# Shaping a minibinder against Cerberus

Our target is the CTCK domain of Cerberus from Xenopus tropicalis.

Target sequence: CKTLPFTQNIVHENCDRMVIQNNLCFGKCISLHVPNQQDRRNTCAHCLPSKFTLNHLALNCTGSNNVVKVVMMVEECACEAHKNN

Starting binder: DPEFEIDENGRLVRTITETILLKVKDPDGNEYEEEVEATIKIYEIDDEGGLFYAEVIFSEGIPGNPDYTQGSASANNVSPDEFIEIILEALKQ

This is the structural model for those sequences.
């Protein structure tokens, strides 16, 4: 489980496209066996952001409405155990 | 887009199966292309934040690592179509 860099396009209707550099999380996570819990669906691990910042991006839009997008800027990824949702 | 369905756990999921050509190096350094079938399940976690989570399933693993039969990915502020394309590009290299 690791960060992968990608070029992210921030798009909103009637706004100029904004291009940023971000990371996504990608990779294998092993299923964990919990000795006191036999529901293996509760031990599934997912590759998720573990360290990030929030970036507020103001898009250049037509008309009087300004659009601000809040983007998670991923810095680190880790396998997180999840309950079955 | 109506391509999202509700799964048995009440989550919105989009499922796509694609055959991908991957570049593989053998131990001698020769490069080959092999076809790998990948099933991508995309879940919407937070529709206001555009946060998506994906499970990537390789039914037979990947060349050079047959034990790699499942992976995951996550991204925010992307469309489902963009997320799929990013995943497919990441799988190629």

The structures and binding effects that follow, however plausible, are only predictions and have not been measured.

## The binder's helix and pairing strand

We begin with I to V at position 86 of the binder. Per the model, binding moves neither up nor down relative to the template, our best design so far. This helix residue rests against the target's F6 and L24, and valine still reaches both despite being a carbon shorter. We keep the isoleucine.

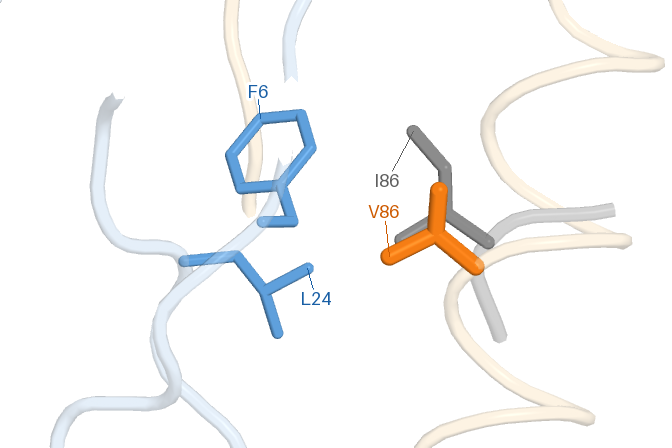
I to V at binder position 86 beside the target's F6 and L24, with the old side chain in gray, the new one in orange and target residues in blue. Only one of the repeated predictions is pictured each time, with dashes for its possible hydrogen bonds; a bond that most other predictions lack is treated as absent in the text.

Take N to D at position 77, E to R at position 82 and A to L at position 90. There is reason to expect weaker binding, and the model cannot place this variant reliably. In the template, the binder's N77 hydrogen bonds to the target's Q8 and V70 and lies against its V71, while the other two positions only graze the target. Aspartate lacks asparagine's side-chain hydrogen bond donor, which may matter, but we cannot separate the three mutations.

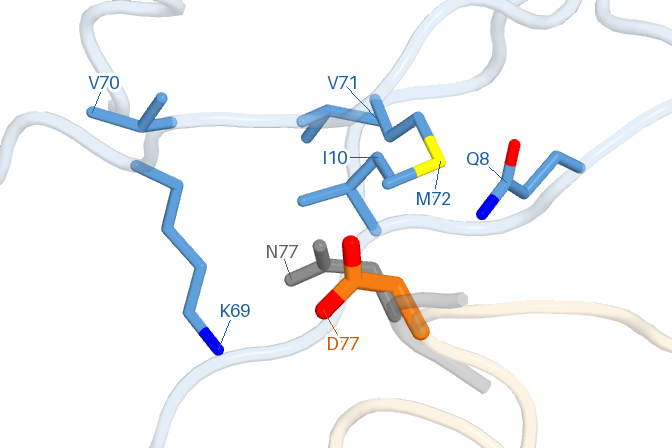
N to D at binder position 77, with the target's Q8, I10 and K69 through M72.

Adding Y to H at position 53, D to A at position 67 and A to E at position 73 should weaken binding. Again, no dependable complex emerges. The binder's Y53 normally contacts and hydrogen bonds to the target's H46, its A73 sits against the target's F26, and its D67 has no steady partner. A charge beside that phenylalanine could be costly, but so could disturbing the histidine contact.

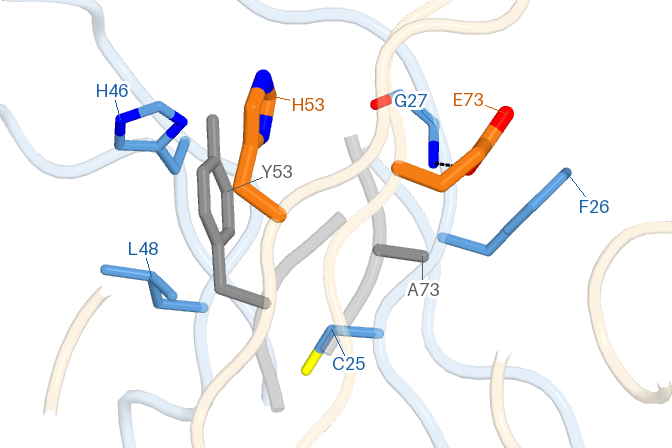
A to E at binder position 73 and Y to H at position 53, near the target's F26, H46 and L48.

For G to K at position 71, predicted affinity goes up. The glycine barely brushes the target's G27 and K28, whereas lysine settles against the target's F26 and G27. Remember that lysine has a long hydrocarbon stem beneath its charge, and that stem plausibly supplies the extra packing. This variant becomes the template.

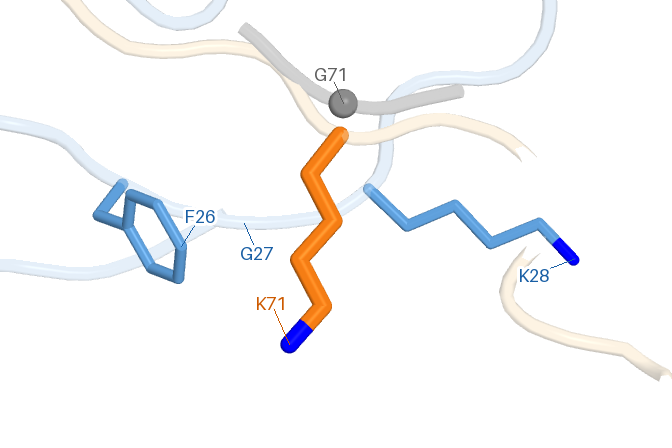
G to K at binder position 71, with the target's F26, G27 and K28.

Combining A to L at position 73, S to W at position 74 and N to Y at position 77 yields a binder predicted to grip far less firmly. Its placement is too uncertain to read contacts from. But look at the binder's S74 in the template: its backbone pairs with the target's C25, and its side chain hydrogen bonds to the backbone of the target's C47. With all three side chains enlarged along this closely fitted stretch, crowding is a reasonable guess.

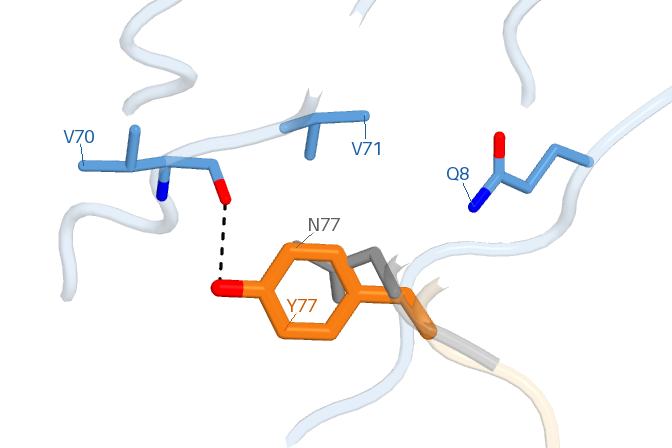
N to Y at binder position 77, with the target's Q8, V70 and V71.

The variant with K to R at position 71, A to N at position 73 and I to F at position 86 performs far worse than the template in the prediction. The model finds no convincing arrangement for it. All three original residues touch the target's hydrophobic face, at F26 or at F6 and L24. Added bulk or polarity may spoil that fit, though no single mutation can be blamed.

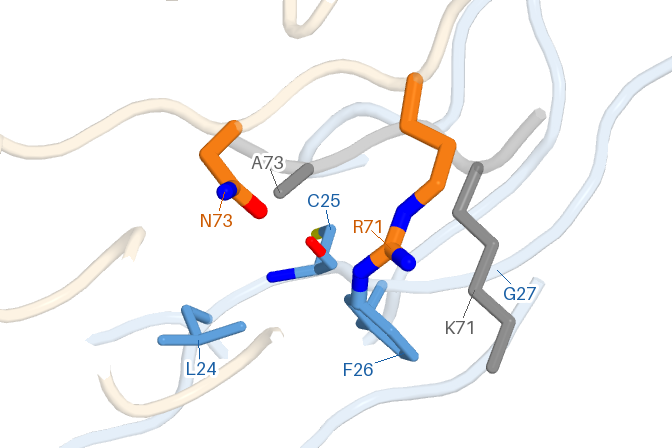
A to N at binder position 73 and K to R at position 71, along the target's L24 through G27.

## The middle of the strand, positions 72 to 74

Now try S to F at position 72 with A to G at position 90. Modelled binding stays about level. The binder's F72 keeps the backbone pairing with the target's G27, gives up serine's hydrogen bond to C47, and lies against the target's C29, A45 and C47. Meanwhile, glycine at 90 nearly loses touch with the target's F26, and the binder's A75 picks up the target's L24. Gains and losses may cancel, and the template stands.

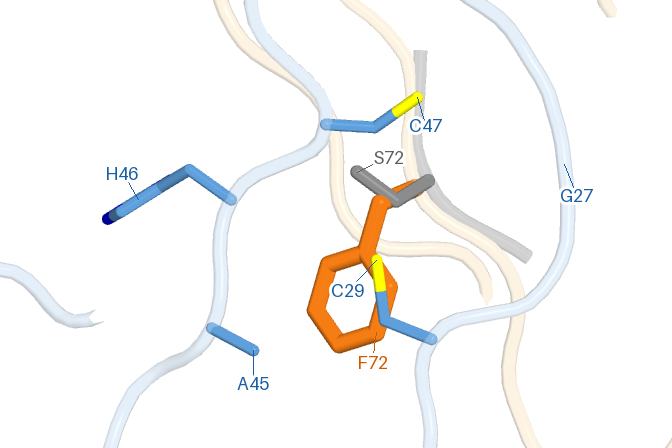
S to F at binder position 72, with the target's G27, C29, A45, H46 and C47.

With S to V at position 74, we can expect much weaker binding. This mutation alone leaves the model without a trustworthy complex. Valine has no hydroxyl to offer the backbone of the target's C47, and it branches right beside the paired strands. Either feature could contribute.

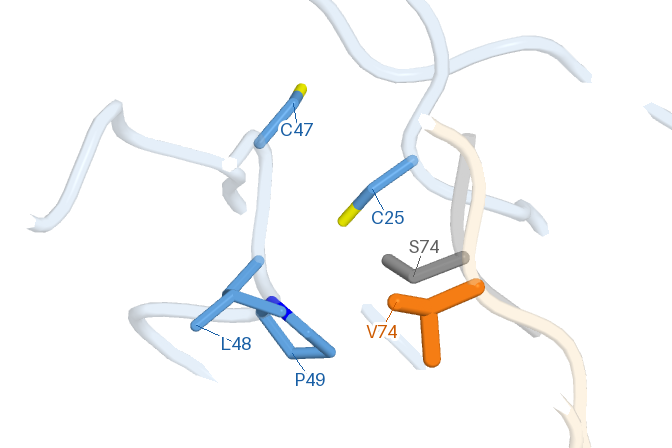
S to V at binder position 74, with the target's C25, C47, L48 and P49.

Introducing S to M at position 74 should also loosen binding. Methionine preserves the backbone pairing with the target's C25 and reaches its L48 and P49, while the binder's K71 and A75 gain contacts too. Yet the hydrogen bond to the target's C47 is gone. The likely lesson is that extra packing does not repay the loss of that bond.

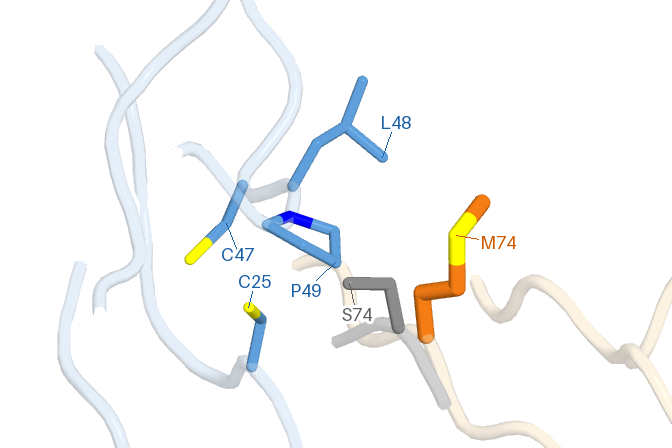
S to M at binder position 74, with the target's C25, C47, L48 and P49.

For S to Q at position 72, the affinity forecast is flat. Glutamine maintains the pairing with the target's G27 and the hydrogen bond to its C47 backbone, and it leans on the target's C29. Since phenylalanine is also accommodated, this position appears to depend more on its backbone than on its side chain. Serine stays.

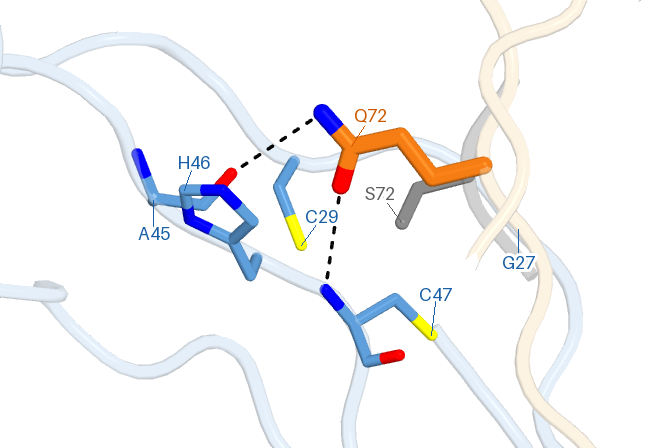
S to Q at binder position 72, with the target's G27, C29, A45, H46 and C47.

A to W at position 73 gives a binder expected to hold the target far less firmly. We cannot locate it on the target with any confidence. Alanine's methyl group fits against the target's F26, and there is probably no room for an indole ring. Every variant we have seen with a larger residue here fares worse, though only this one isolates the position.

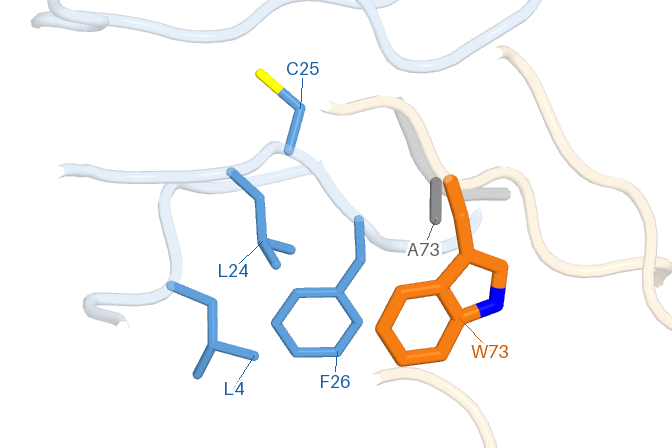
A to W at binder position 73, with the target's L4, L24, C25 and F26.

## The helix and the periphery

Next come E to K at position 3, I to L at position 6 and I to L at position 86. Together, they are predicted to outperform the template. Binder positions 3 and 6 have no steady target contact before or after, and L86 meets the target's F6 and L24 just as isoleucine does. Leucine may fit more comfortably, but the contacts do not explain the gain. We carry all three mutations forward.

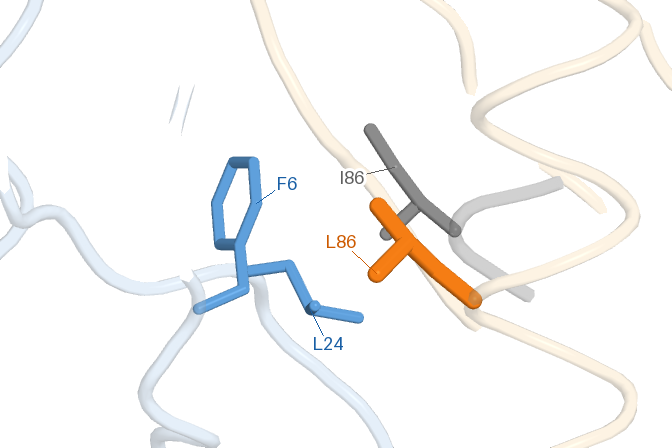
I to L at binder position 86, with the target's F6 and L24.

Per the model, D to P at position 7 leaves binding about where it is. Neither residue steadily touches the target. Elsewhere, the binder's P2 finds the target's F52 and its F4 finds L48 and P49, while its Y68 lets go of the target's K28. The rearrangement brings no clear benefit, so we leave it behind.

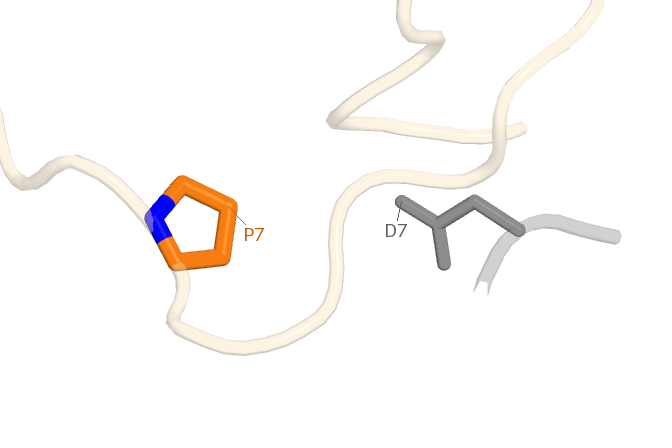
D to P at binder position 7, with the old binder overlaid on the new pose and no target residue near enough to draw.

There is reason to expect that T to K at position 69 makes binding neither stronger nor weaker. Threonine in this binder loop only skims the target's I30, and lysine finds no lasting partner. Little seems to be at stake, and the template is unchanged.

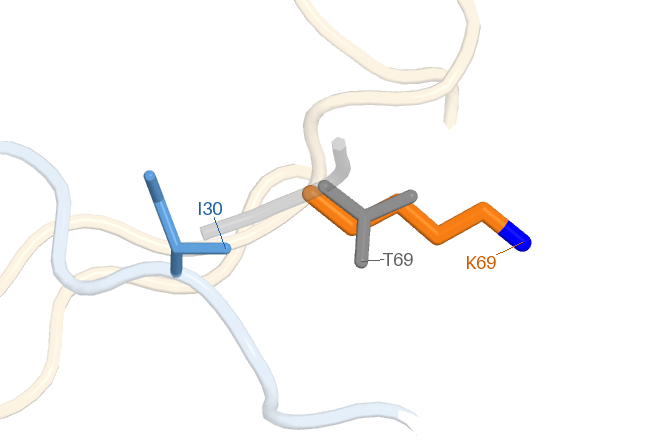
T to K at binder position 69, near the target's I30.

## Around the target's H46 to P49

Adding G to L at position 49 and Y to Q at position 53 should make binding much tighter. Leucine gives a previously unengaged binder loop a hydrophobic contact with the target's V70. In this template, the binder's Y53 only rests on the target's H46; glutamine hydrogen bonds to it as well and also touches the target's L48.

Farther away, the binder's P66 gains a backbone hydrogen bond to the target's K28, and its T69 replaces Y68 against that lysine, while its K71 leaves the target's G27. Both mutations make plausible contributions, and we cannot divide the credit. The pair enters the template.

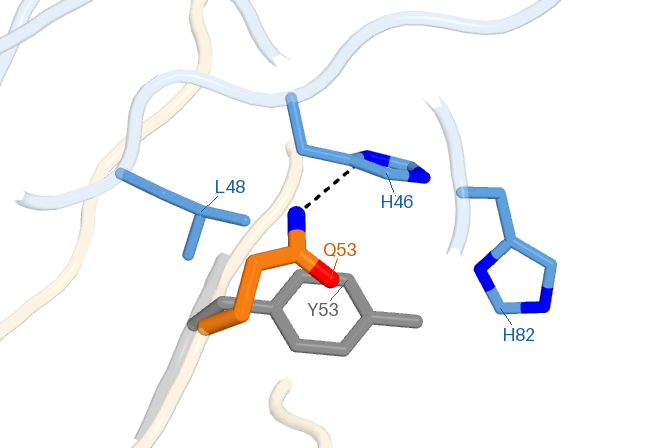
Y to Q at binder position 53, with the target's H46, L48 and H82.

For E to D at position 37 with S to V at position 74, computed affinity falls sharply. Binder position 37 stays clear of the target. Valine retains the pairing with the target's C25 and touches its L48 and P49, but the hydrogen bond to C47 disappears. Despite some new packing along the strand, the binder's L49 loses the target's V70, its Q53 loses L48, and its P66 loses K28.

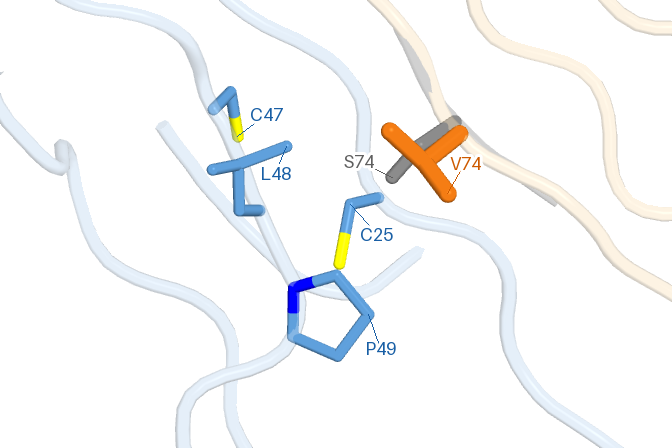
S to V at binder position 74, from the variant also mutated at 37, with the target's C25, C47, L48 and P49.

D to P at position 7, Q to K at position 70 and S to V at position 74 yield a binder with a far weaker predicted grip. Binder position 7 remains out of contact, and 70 still only grazes the target's K28. Valine again forfeits the hydrogen bond to the target's C47, and the binder's Q53 no longer nestles against the target's H46 and L48. New contacts from the binder's P2, L6 and K71 apparently cannot compensate.

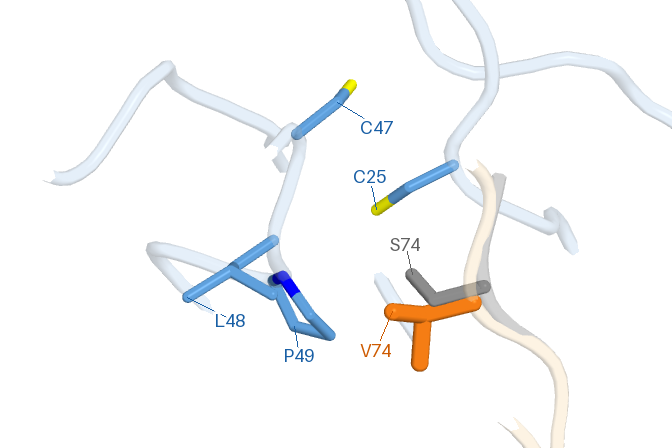
S to V at binder position 74, from the variant also mutated at 7 and 70, with the target's C25, C47, L48 and P49.

On its own, S to V at position 74 performs far worse than this template in the model. The hydrogen bond to the target's C47 is lost, along with those from the binder's Q53 to the target's H46 and from its P66 to K28. So valine is enough to produce a large drop without the companion mutations. I read this as serine helping to seat the whole binder.

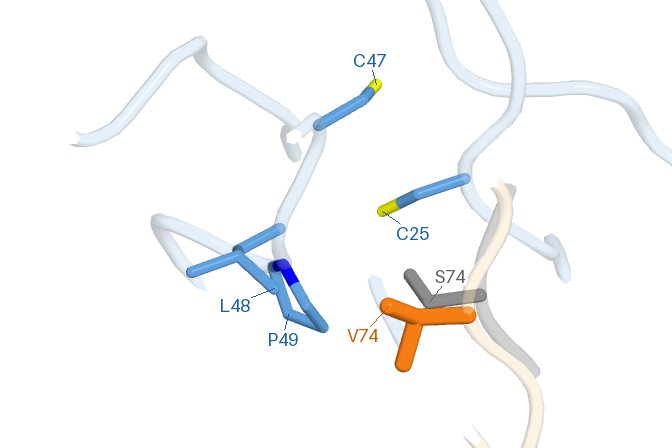
S to V alone at binder position 74, with the target's C25, C47, L48 and P49.

## The whole interface

Our best design carries E to K at position 3, I to L at position 6, G to L at position 49, Y to Q at position 53, G to K at position 71 and I to L at position 86. It is predicted to bind far better than the starting design, with a confidently modelled interface.

Final binder: DPKFELDENGRLVRTITETILLKVKDPDGNEYEEEVEATIKIYEIDDELGLFQAEVIFSEGIPGNPDYTQKSASANNVSPDEFIELILEALKQ

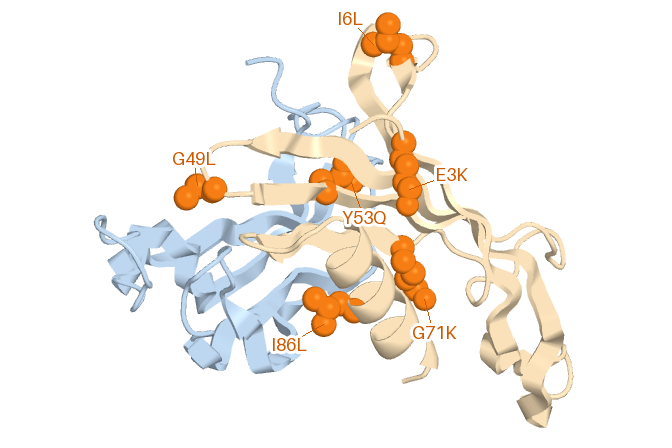
The whole final complex, with the target in pale blue, the binder in pale orange and side chains that differ from the start as orange spheres.

So what does this target want? The predictions favor a binder strand whose positions 72 and 74 pair with the target's G27 and C25. They favor serine at 74, small and able to hydrogen bond to the target's C47 backbone, and a small alanine at 73, while 72 accepts larger side chains. The binder's N76 and N77 continue the hydrogen bonding to the target's Q8, V70 and M72, though neither is tested alone.

Around that strand, the predictions favor an aliphatic residue at binder position 86 against the target's F6 and L24, and lysine at 71 joining the binder's A90 and L91 on the target's F26. They also favor leucine at 49 together with glutamine at 53, reaching the target's V70, H46 and L48. What they advise against most clearly is bulk at 73, and trading the hydroxyl at 74 for a hydrophobic side chain, even one that touches more of the target.